# Substitutions in a minibinder against a phage tail assembly chaperone

The target is the phage tail assembly chaperone protein, TAC, from the Terrabacteria group, possibly a single domain of it.

Target sequence: MINDIRPKTITINLDRERHLKFDLNAFAELEEIYGDFETAMNEMTKGSIKAVRAILWAGLVHEDDSLTIKQVGSMTDMSNISYVVETISKAISEAMPKVDEKNA

Starting minibinder sequence: SKEELYKILDLIAEVDPKKLRKVFKKEVDDEEADELAELFRNIRNLYALLKFLAKNGDSEVFKELAKEVLKRLEEFRKDKLFKRMMEIIMKMQ

Predicted complex (target, then binder):
Amino acid sequence: MINDIRPKTITINLDRERHLKFDLNAFAELEEIYGDFETAMNEMTKGSIKAVRAILWAGLVHEDDSLTIKQVGSMTDMSNISYVVETISKAISEAMPKVDEKNA
Amino acid sequence: SKEELYKILDLIAEVDPKKLRKVFKKEVDDEEADELAELFRNIRNLYALLKFLAKNGDSEVFKELAKEVLKRLEEFRKDKLFKRMMEIIMKMQ
């Protein structure tokens, strides 16, 4: 598929059905908060709830740019945090580059 | 091998990005320097994700994602641009 340009979003069920996308704007937002994406991931690795909220928010802003991090935080709690972290991890993985060496 | 990959990734993670960017601009033309810088960032980001998944990896979701990320890193390792990046990094040592 030479022309397969499909939006890659991951569905996440929060207050309603929403769609995660980690585009260049998402990475820019995390860069502004944490300095770079690696630092944001390190904070989430340490168990930072603030990092989870910020990363989740960054993945949602493409669909709803009126959201604040606090509003996103109100959609999460200790009952769904594992689901949230798993789902944002899937979305982040989809945004990461893959080697494409076919069609040479 | 898997151990060899992790050693390479740790080496990459220790490199000063500002110093490496200067070296890229000296070693290759501007277009390739941009490609190498982008690859460097991508590898660092993938490794950060892998470390997160591995540390918190009790879930089957995290285990599957970690396998995919590792496979992606192994594929990058075979790429000419990655090999060029590593040659330059090794010269800095």

All structures and outcomes described here are computed predictions rather than experimental measurements.

## Asn45Arg and Leu49Phe

The first variant makes two substitutions in the binder's third helix, Asn45Arg and Leu49Phe. In the starting design, Asn45 rests against target Phe37, and Leu49 against target Ile92 and Ser93. The variant ranks far better and becomes the baseline, the design on which further substitutions are made.

Arg45 forms a salt bridge with target Glu31 and touches Phe37 and Met96. Phe49 adds target Ser89 to the leucine's contacts, while binder Phe52 loses touch with target Val85. Arginine plausibly suits this site because its long stem can lie on nonpolar residues while its tip reaches an acid, and the aromatic ring probably covers more of the target helix. This variant alone cannot divide the credit between them.

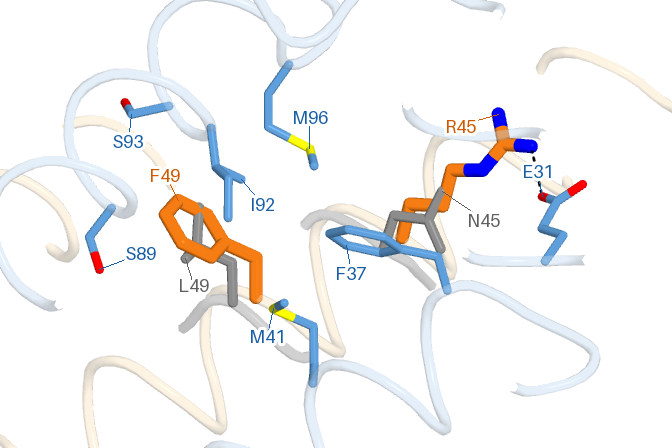
Asn45Arg and Leu49Phe near target Glu31, Phe37, Ser89, Ile92, Ser93 and Met96, with old side chains in gray, new ones in orange and target residues in blue. Dashes in these pictures mark polar contacts in a single prediction; the description keeps to bonds found in a majority of the models.

## Asn42Gly

Asn42Gly removes a side chain in the third helix that lies against Pro97 in a target loop. The result ranks better, and Gly42 is carried forward.

The glycine only grazes Pro97, and binder Arg44 gives up its salt bridge with target Glu38. These losses do not explain the gain, though a polar amide may have been a poor neighbor for the proline ring.

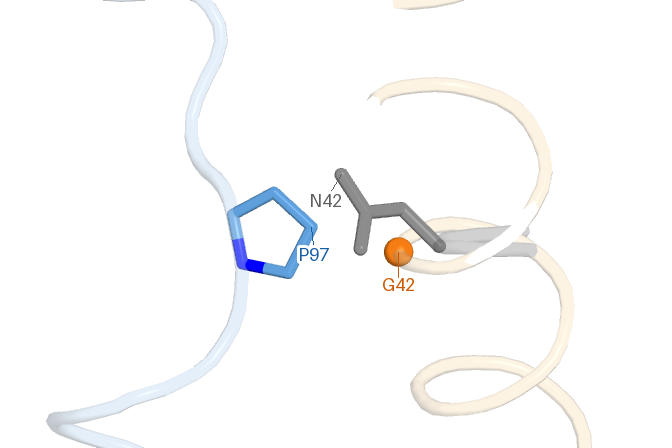
Asn42Gly beside target Pro97.

## Phe49Leu

Phe49Leu restores the original residue in place of the ring that meets target Ser89, Ile92 and Ser93. This variant ranks worse, so the baseline keeps Phe49.

Leucine holds on to Ile92 and Ser93 but not Ser89, which binder Phe62 also stops touching. Small gains elsewhere, such as binder Ala48 reaching target Phe37, do not compensate. As a single substitution, this indicates that Phe49 contributes in its own right, probably by filling the space more completely.

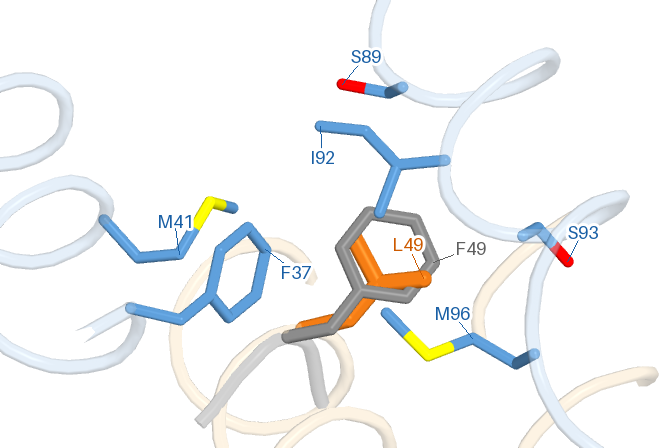
Phe49Leu among target Phe37, Met41, Ser89, Ile92, Ser93 and Met96.

## Phe49Val and Arg72Asn

Phe49Val, at the same site, is paired with Arg72Asn in the fourth helix. Binder Arg72 hydrogen-bonds to target Ser93 and the backbone of Met96, and lies against Lys98 despite their shared positive charge. Together the substitutions rank far worse and are discarded.

Val49 touches target Phe37 and Met96 but none of the ring's three partners. Asn72 stays against Lys98 and bonds to the backbone of Pro97 instead. Poorer filling at position 49 is a likely cause, in keeping with the leucine result, although the asparagine may share the cost.

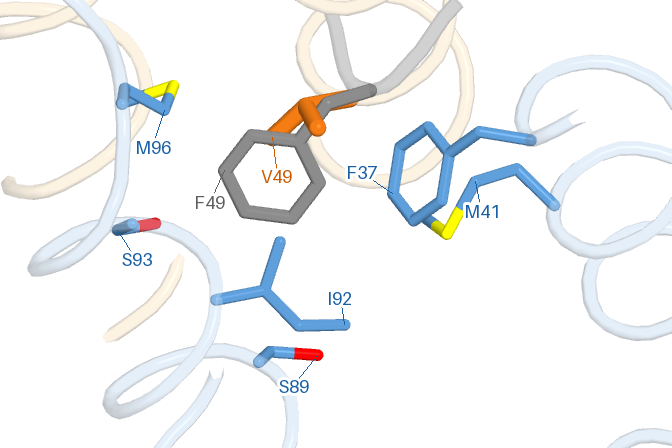
Phe49Val with target Phe37, Met41, Ser89, Ile92, Ser93 and Met96.

## Arg44Glu and Phe49Tyr

Arg44Glu reverses the charge of a binder residue that only brushes target Glu38, while Phe49Tyr adds a hydroxyl to the ring over target Ser89, Ile92 and Ser93. The pair ranks far worse, leaving the baseline unchanged.

Glu44 makes no lasting contact. Tyr49 retains the ring's partners, adds target Met96 and hydrogen-bonds to the backbone of Ser89, so the contacts do not account for the decline. Burying the hydroxyl may be costly, or the new acid may be repelled by target Glu38.

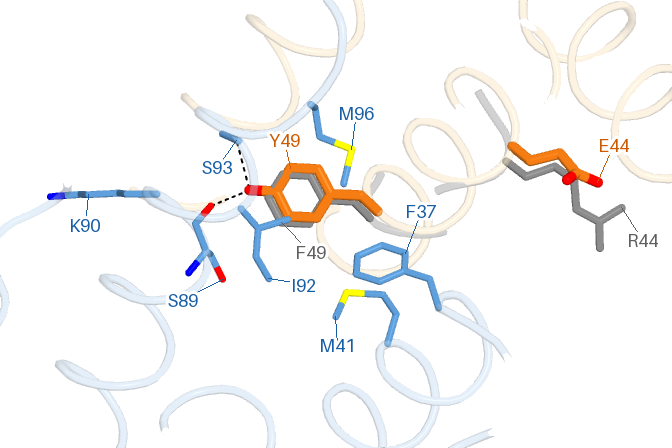
Arg44Glu and Phe49Tyr with target Phe37, Met41, Ser89, Lys90, Ile92, Ser93 and Met96.

## Phe49Glu and Phe52Val

Phe49Glu and Phe52Val replace two rings of the binder's third helix. Phe49 covers target Ser89, Ile92 and Ser93, and Phe52 covers target Met41, Met44 and Thr45. Ranking far worse, the variant is set aside.

The prediction cannot place this binder reliably, so no new contacts can be assigned. Introducing a charge into a largely nonpolar site while shrinking its neighbor probably undermines the center of the interface.

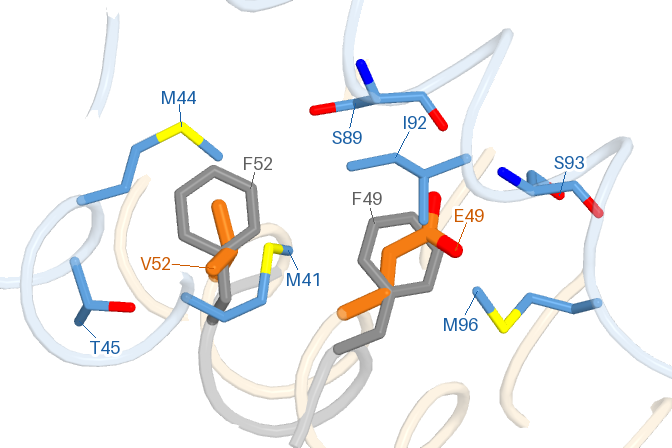
Phe49Glu and Phe52Val with target Met41, Met44, Thr45, Ser89, Ile92, Ser93 and Met96.

## Arg45Phe and Phe49Ala

Arg45Phe and Phe49Ala in effect move a ring one turn along the binder helix. In the baseline, Arg45 pairs with target Glu31 and lies on Phe27, Phe37 and Met96, while Phe49 meets target Ser89, Ile92 and Ser93. This arrangement ranks far worse and is not kept.

The binder shifts on the target. Phe45 settles among target Phe37, Met41, Met44, Ile55, Ile88, Ser89 and Ile92, whereas Ala49 makes only glancing contacts. The bridge to Glu31 disappears, as does one between binder Lys51 and target Glu38. A well-surrounded ring apparently cannot make up for the interactions of the earlier pose.

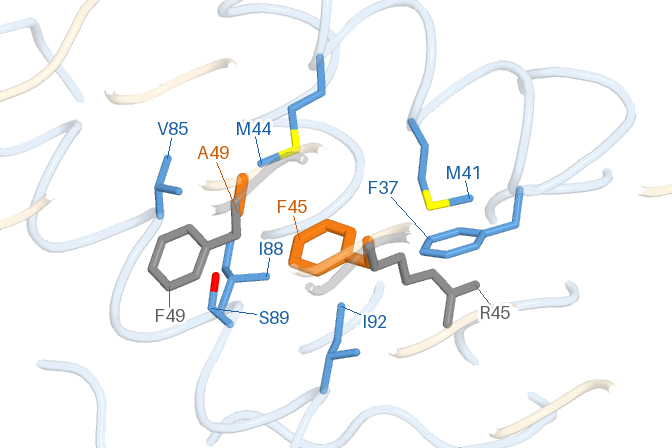
Arg45Phe and Phe49Ala with target Phe37, Met41, Met44, Val85, Ile88, Ser89 and Ile92, the old binder superimposed on the new pose.

## Ser59Leu and Val61His

Ser59Leu alters a binder loop residue that hydrogen-bonds to target Glu86. Val61His alters a fourth-helix residue that rests on Glu86 and Lys90. The combination ranks worse than the baseline and is dropped.

Leu59, whose side chain cannot form a hydrogen bond, has no stable partner. His61 touches only Glu86, and binder Leu65 moves from target Lys90 to Ser93. Either the missing bond or the reduced packing on Lys90 could be responsible.

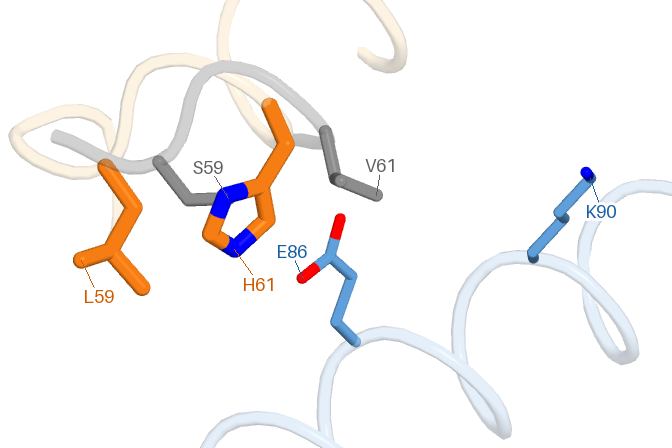
Ser59Leu and Val61His near target Glu86 and Lys90.

## Phe49Asp and Phe76Thr

Phe49Asp replaces the ring on target Ser89, Ile92 and Ser93, and Phe76Thr replaces a fourth-helix ring on the target loop residues Pro97, Lys98 and Val99. The variant ranks far worse, and neither substitution is retained.

As with glutamate at position 49, no dependable pose emerges. This suggests that the site does not accept an acid, which would have to shed water without gaining a positive partner. Both acidic variants carry a second substitution, however, so the inference is tentative.

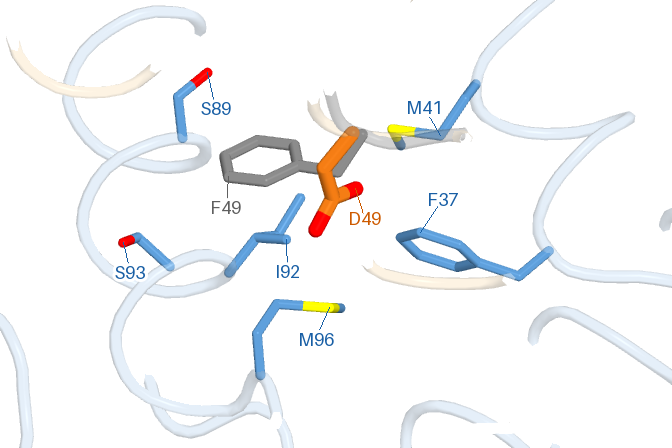
Phe49Asp with target Phe37, Met41, Ser89, Ile92, Ser93 and Met96, the variant superimposed on the baseline's pose.

## Ser59Asn and Arg72Glu

Ser59Asn changes the binder's hydrogen-bond partner for target Glu86. Arg72Glu reverses the charge of the residue that bonds to target Ser93 and Met96 and sits beside Lys98. The ranking is about the same, and the baseline stands.

Asn59 preserves the bond to Glu86 and also packs against it. Glu72 remains on Lys98 and bonds to the backbone of target Val99. Relief of the charge repulsion may offset the lost bonds, or position 72 may simply be permissive.

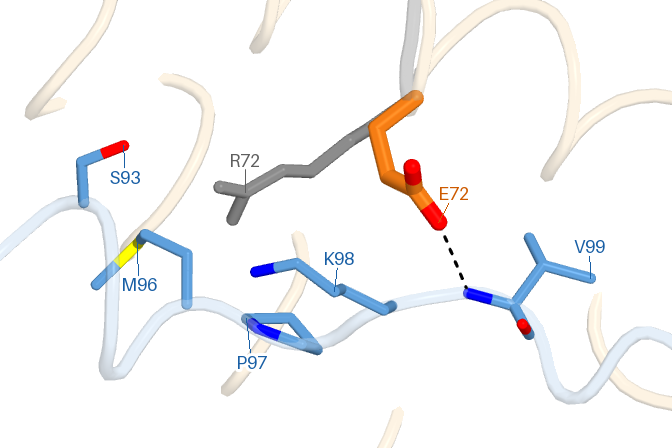
Arg72Glu with target Ser93, Met96, Pro97, Lys98 and Val99.

## Leu65Lys

Leu65Lys introduces a charge in the binder's fourth helix, where leucine lies against target Ser89 and Lys90. On its own, this substitution ranks far worse, and Leu65 stays.

Lys65 touches Lys90 and Ser93 but leaves Ser89. The leucine probably provides a nonpolar cover for the target helix, including the stem of Lys90, whereas lysine fits less snugly and brings two positive groups close together.

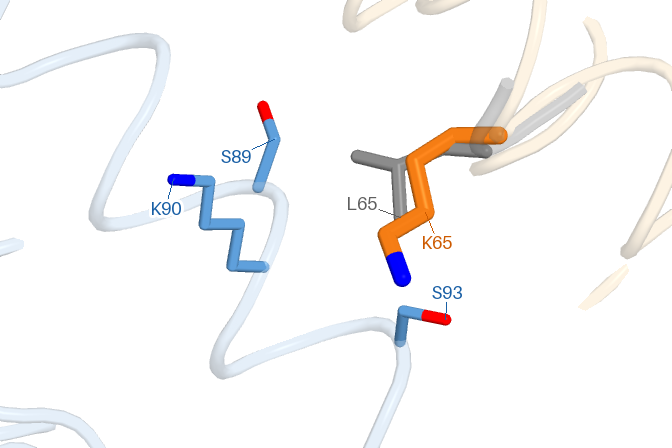
Leu65Lys beside target Ser89, Lys90 and Ser93.

## Leu46Ala and Asn56Tyr

Two third-helix substitutions follow: Leu46Ala shortens a residue resting on target Met96, and Asn56Tyr enlarges one that scarcely reaches target Thr45. This variant ranks better and becomes the baseline, with both substitutions carried forward.

Ala46 touches target Pro97 instead of Met96, which binder Arg45 also leaves. Tyr56 spreads over target Met44, Thr45 and Val85. The ring may extend the nonpolar interface, and the alanine may let the target loop sit more comfortably, but neither is tested alone.

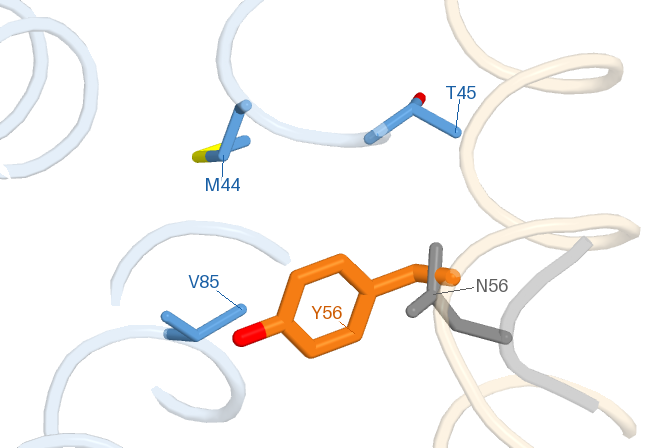
Asn56Tyr with target Met44, Thr45 and Val85.

## Leu53Thr

Leu53Thr places a smaller, more polar residue in the third helix, where the binder's leucine makes only marginal contact with target Ser89. The variant ranks about level with the baseline and is not adopted.

Thr53 has no persistent target contact, and binder Arg72 gains a bond to the backbone of target Glu94. Binder Tyr56 loses its contacts with target Met44, Thr45 and Val85 without evident penalty, which cautions against crediting the previous gain to that ring alone.

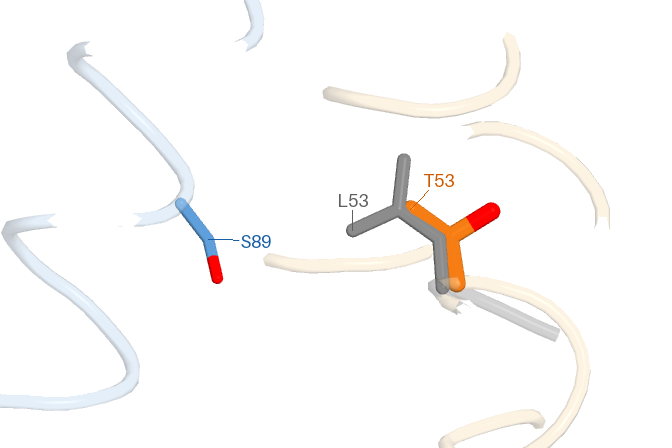
Leu53Thr near target Ser89.

## Arg45Leu

Arg45Leu removes the charge from the binder residue that pairs with target Glu31 and lies on Phe27 and Phe37. The outcome is a far worse ranking, so the arginine remains.

Leu45 keeps both aromatic neighbors but cannot form the salt bridge. Elsewhere, binder Arg44 replaces Lys51 as the partner of target Glu38, and binder Tyr56 loses some packing. Since Phe45 also lacked the Glu31 bridge, nonpolar contact alone seems insufficient here, and the charge pair is the likeliest reason for arginine's advantage.

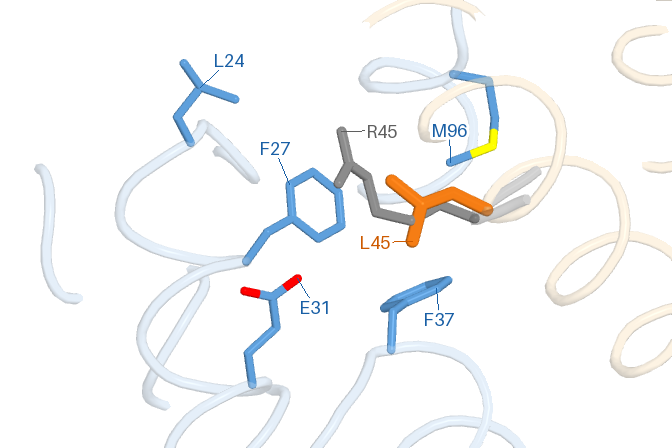
Arg45Leu among target Leu24, Phe27, Glu31, Phe37 and Met96.

## Glu75Lys

Glu75Lys reverses a charge in the binder's fourth helix, at a residue that just skims target Val99. The ranking is essentially unchanged, and Glu75 is kept.

Lys75 touches Val99 just as lightly. The position probably faces mostly solvent, where either charge is acceptable.

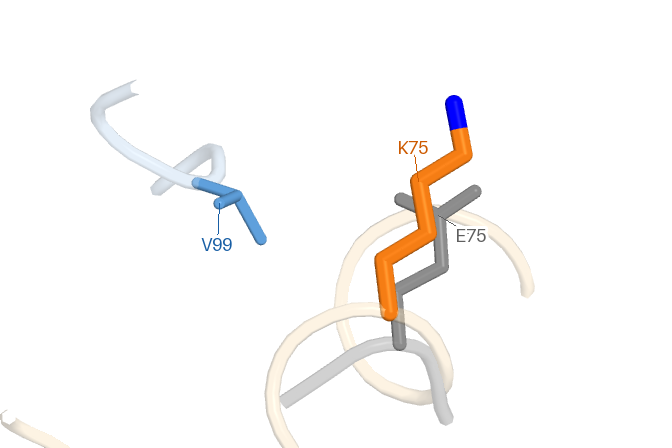
Glu75Lys near target Val99.

## Ser59Asn and Glu64Lys

Ser59Asn, at the binder's hydrogen bond to target Glu86, now accompanies Glu64Lys, at a fourth-helix position with no regular target contact. The two rank about the same as the baseline, which is retained.

Asn59 again maintains the bond, consistent with either small polar residue serving here, and Lys64 stays clear of the target. Binder Tyr56 once more loses its packing at no apparent cost.

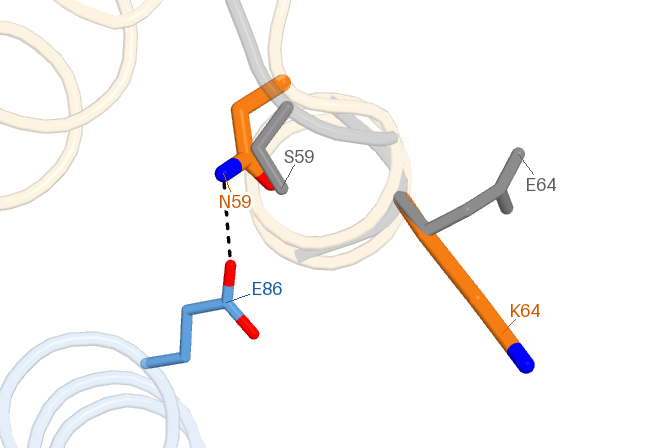
Ser59Asn and Glu64Lys with target Glu86.

## Arg21Lys and Phe76Val

Arg21Lys affects a residue in the binder's second helix that has no consistent target contact. Phe76Val shrinks the residue lying on target Pro97, Lys98 and Val99. With little difference in ranking, neither substitution is taken up.

Lys21 remains out of contact, while Val76 keeps all of the ring's partners. Binder Leu73 gains contact with Pro97 as Ala46 loses it. A smaller nonpolar residue therefore appears adequate against this loop.

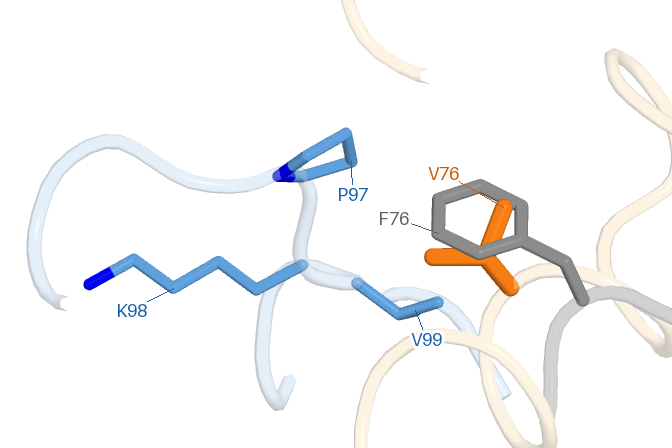
Phe76Val with target Pro97, Lys98 and Val99.

## What the predictions favor against this target

The best design overall carries Asn42Gly, Asn45Arg, Leu46Ala, Leu49Phe and Asn56Tyr. It ranks far better than the starting design, and its interface is predicted with confidence.

Final minibinder sequence: SKEELYKILDLIAEVDPKKLRKVFKKEVDDEEADELAELFRGIRRAYAFLKFLAKYGDSEVFKELAKEVLKRLEEFRKDKLFKRMMEIIMKMQ

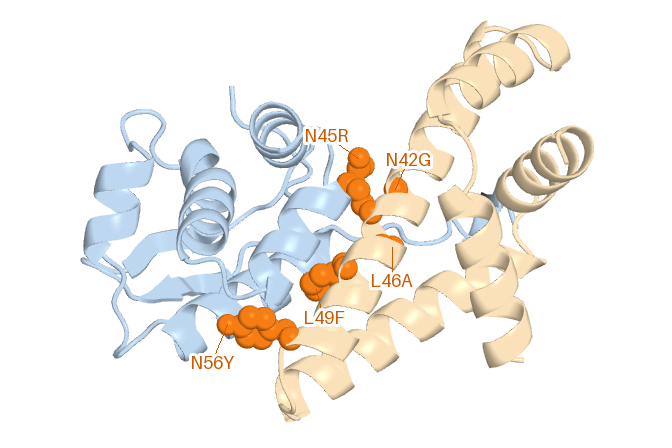
The final complex, with the target in pale blue, the binder in pale orange and side chains that differ from the start as orange spheres.

The predictions most clearly favor three binder residues, each supported by a single substitution. Arg45 combines a salt bridge to target Glu31 with packing on Phe27 and Phe37. Phe49 covers target Ser89, Ile92, Ser93 and Met96, and Leu65 supplies a nonpolar surface against target Ser89 and Lys90.

Around them, binder Phe52 lies on target Met41, Met44 and Thr45, binder Val61 and Phe62 follow the target helix around Glu86, and binder Lys51 pairs with target Glu38, though none is tested in isolation. Serine or asparagine at binder position 59 keeps the hydrogen bond to Glu86. Near target Pro97, the predictions favor glycine at binder position 42, while Ala46 and Tyr56 are supported only as a pair. Position 76 appears to accept phenylalanine or valine, and positions 21, 53, 64, 72 and 75 tolerate some change.

The predictions argue against a purely nonpolar residue at binder position 45, a lysine at 65 and a smaller side chain at 49. Acids and tyrosine at 49 also appear unfavorable, although they are seen only alongside other substitutions.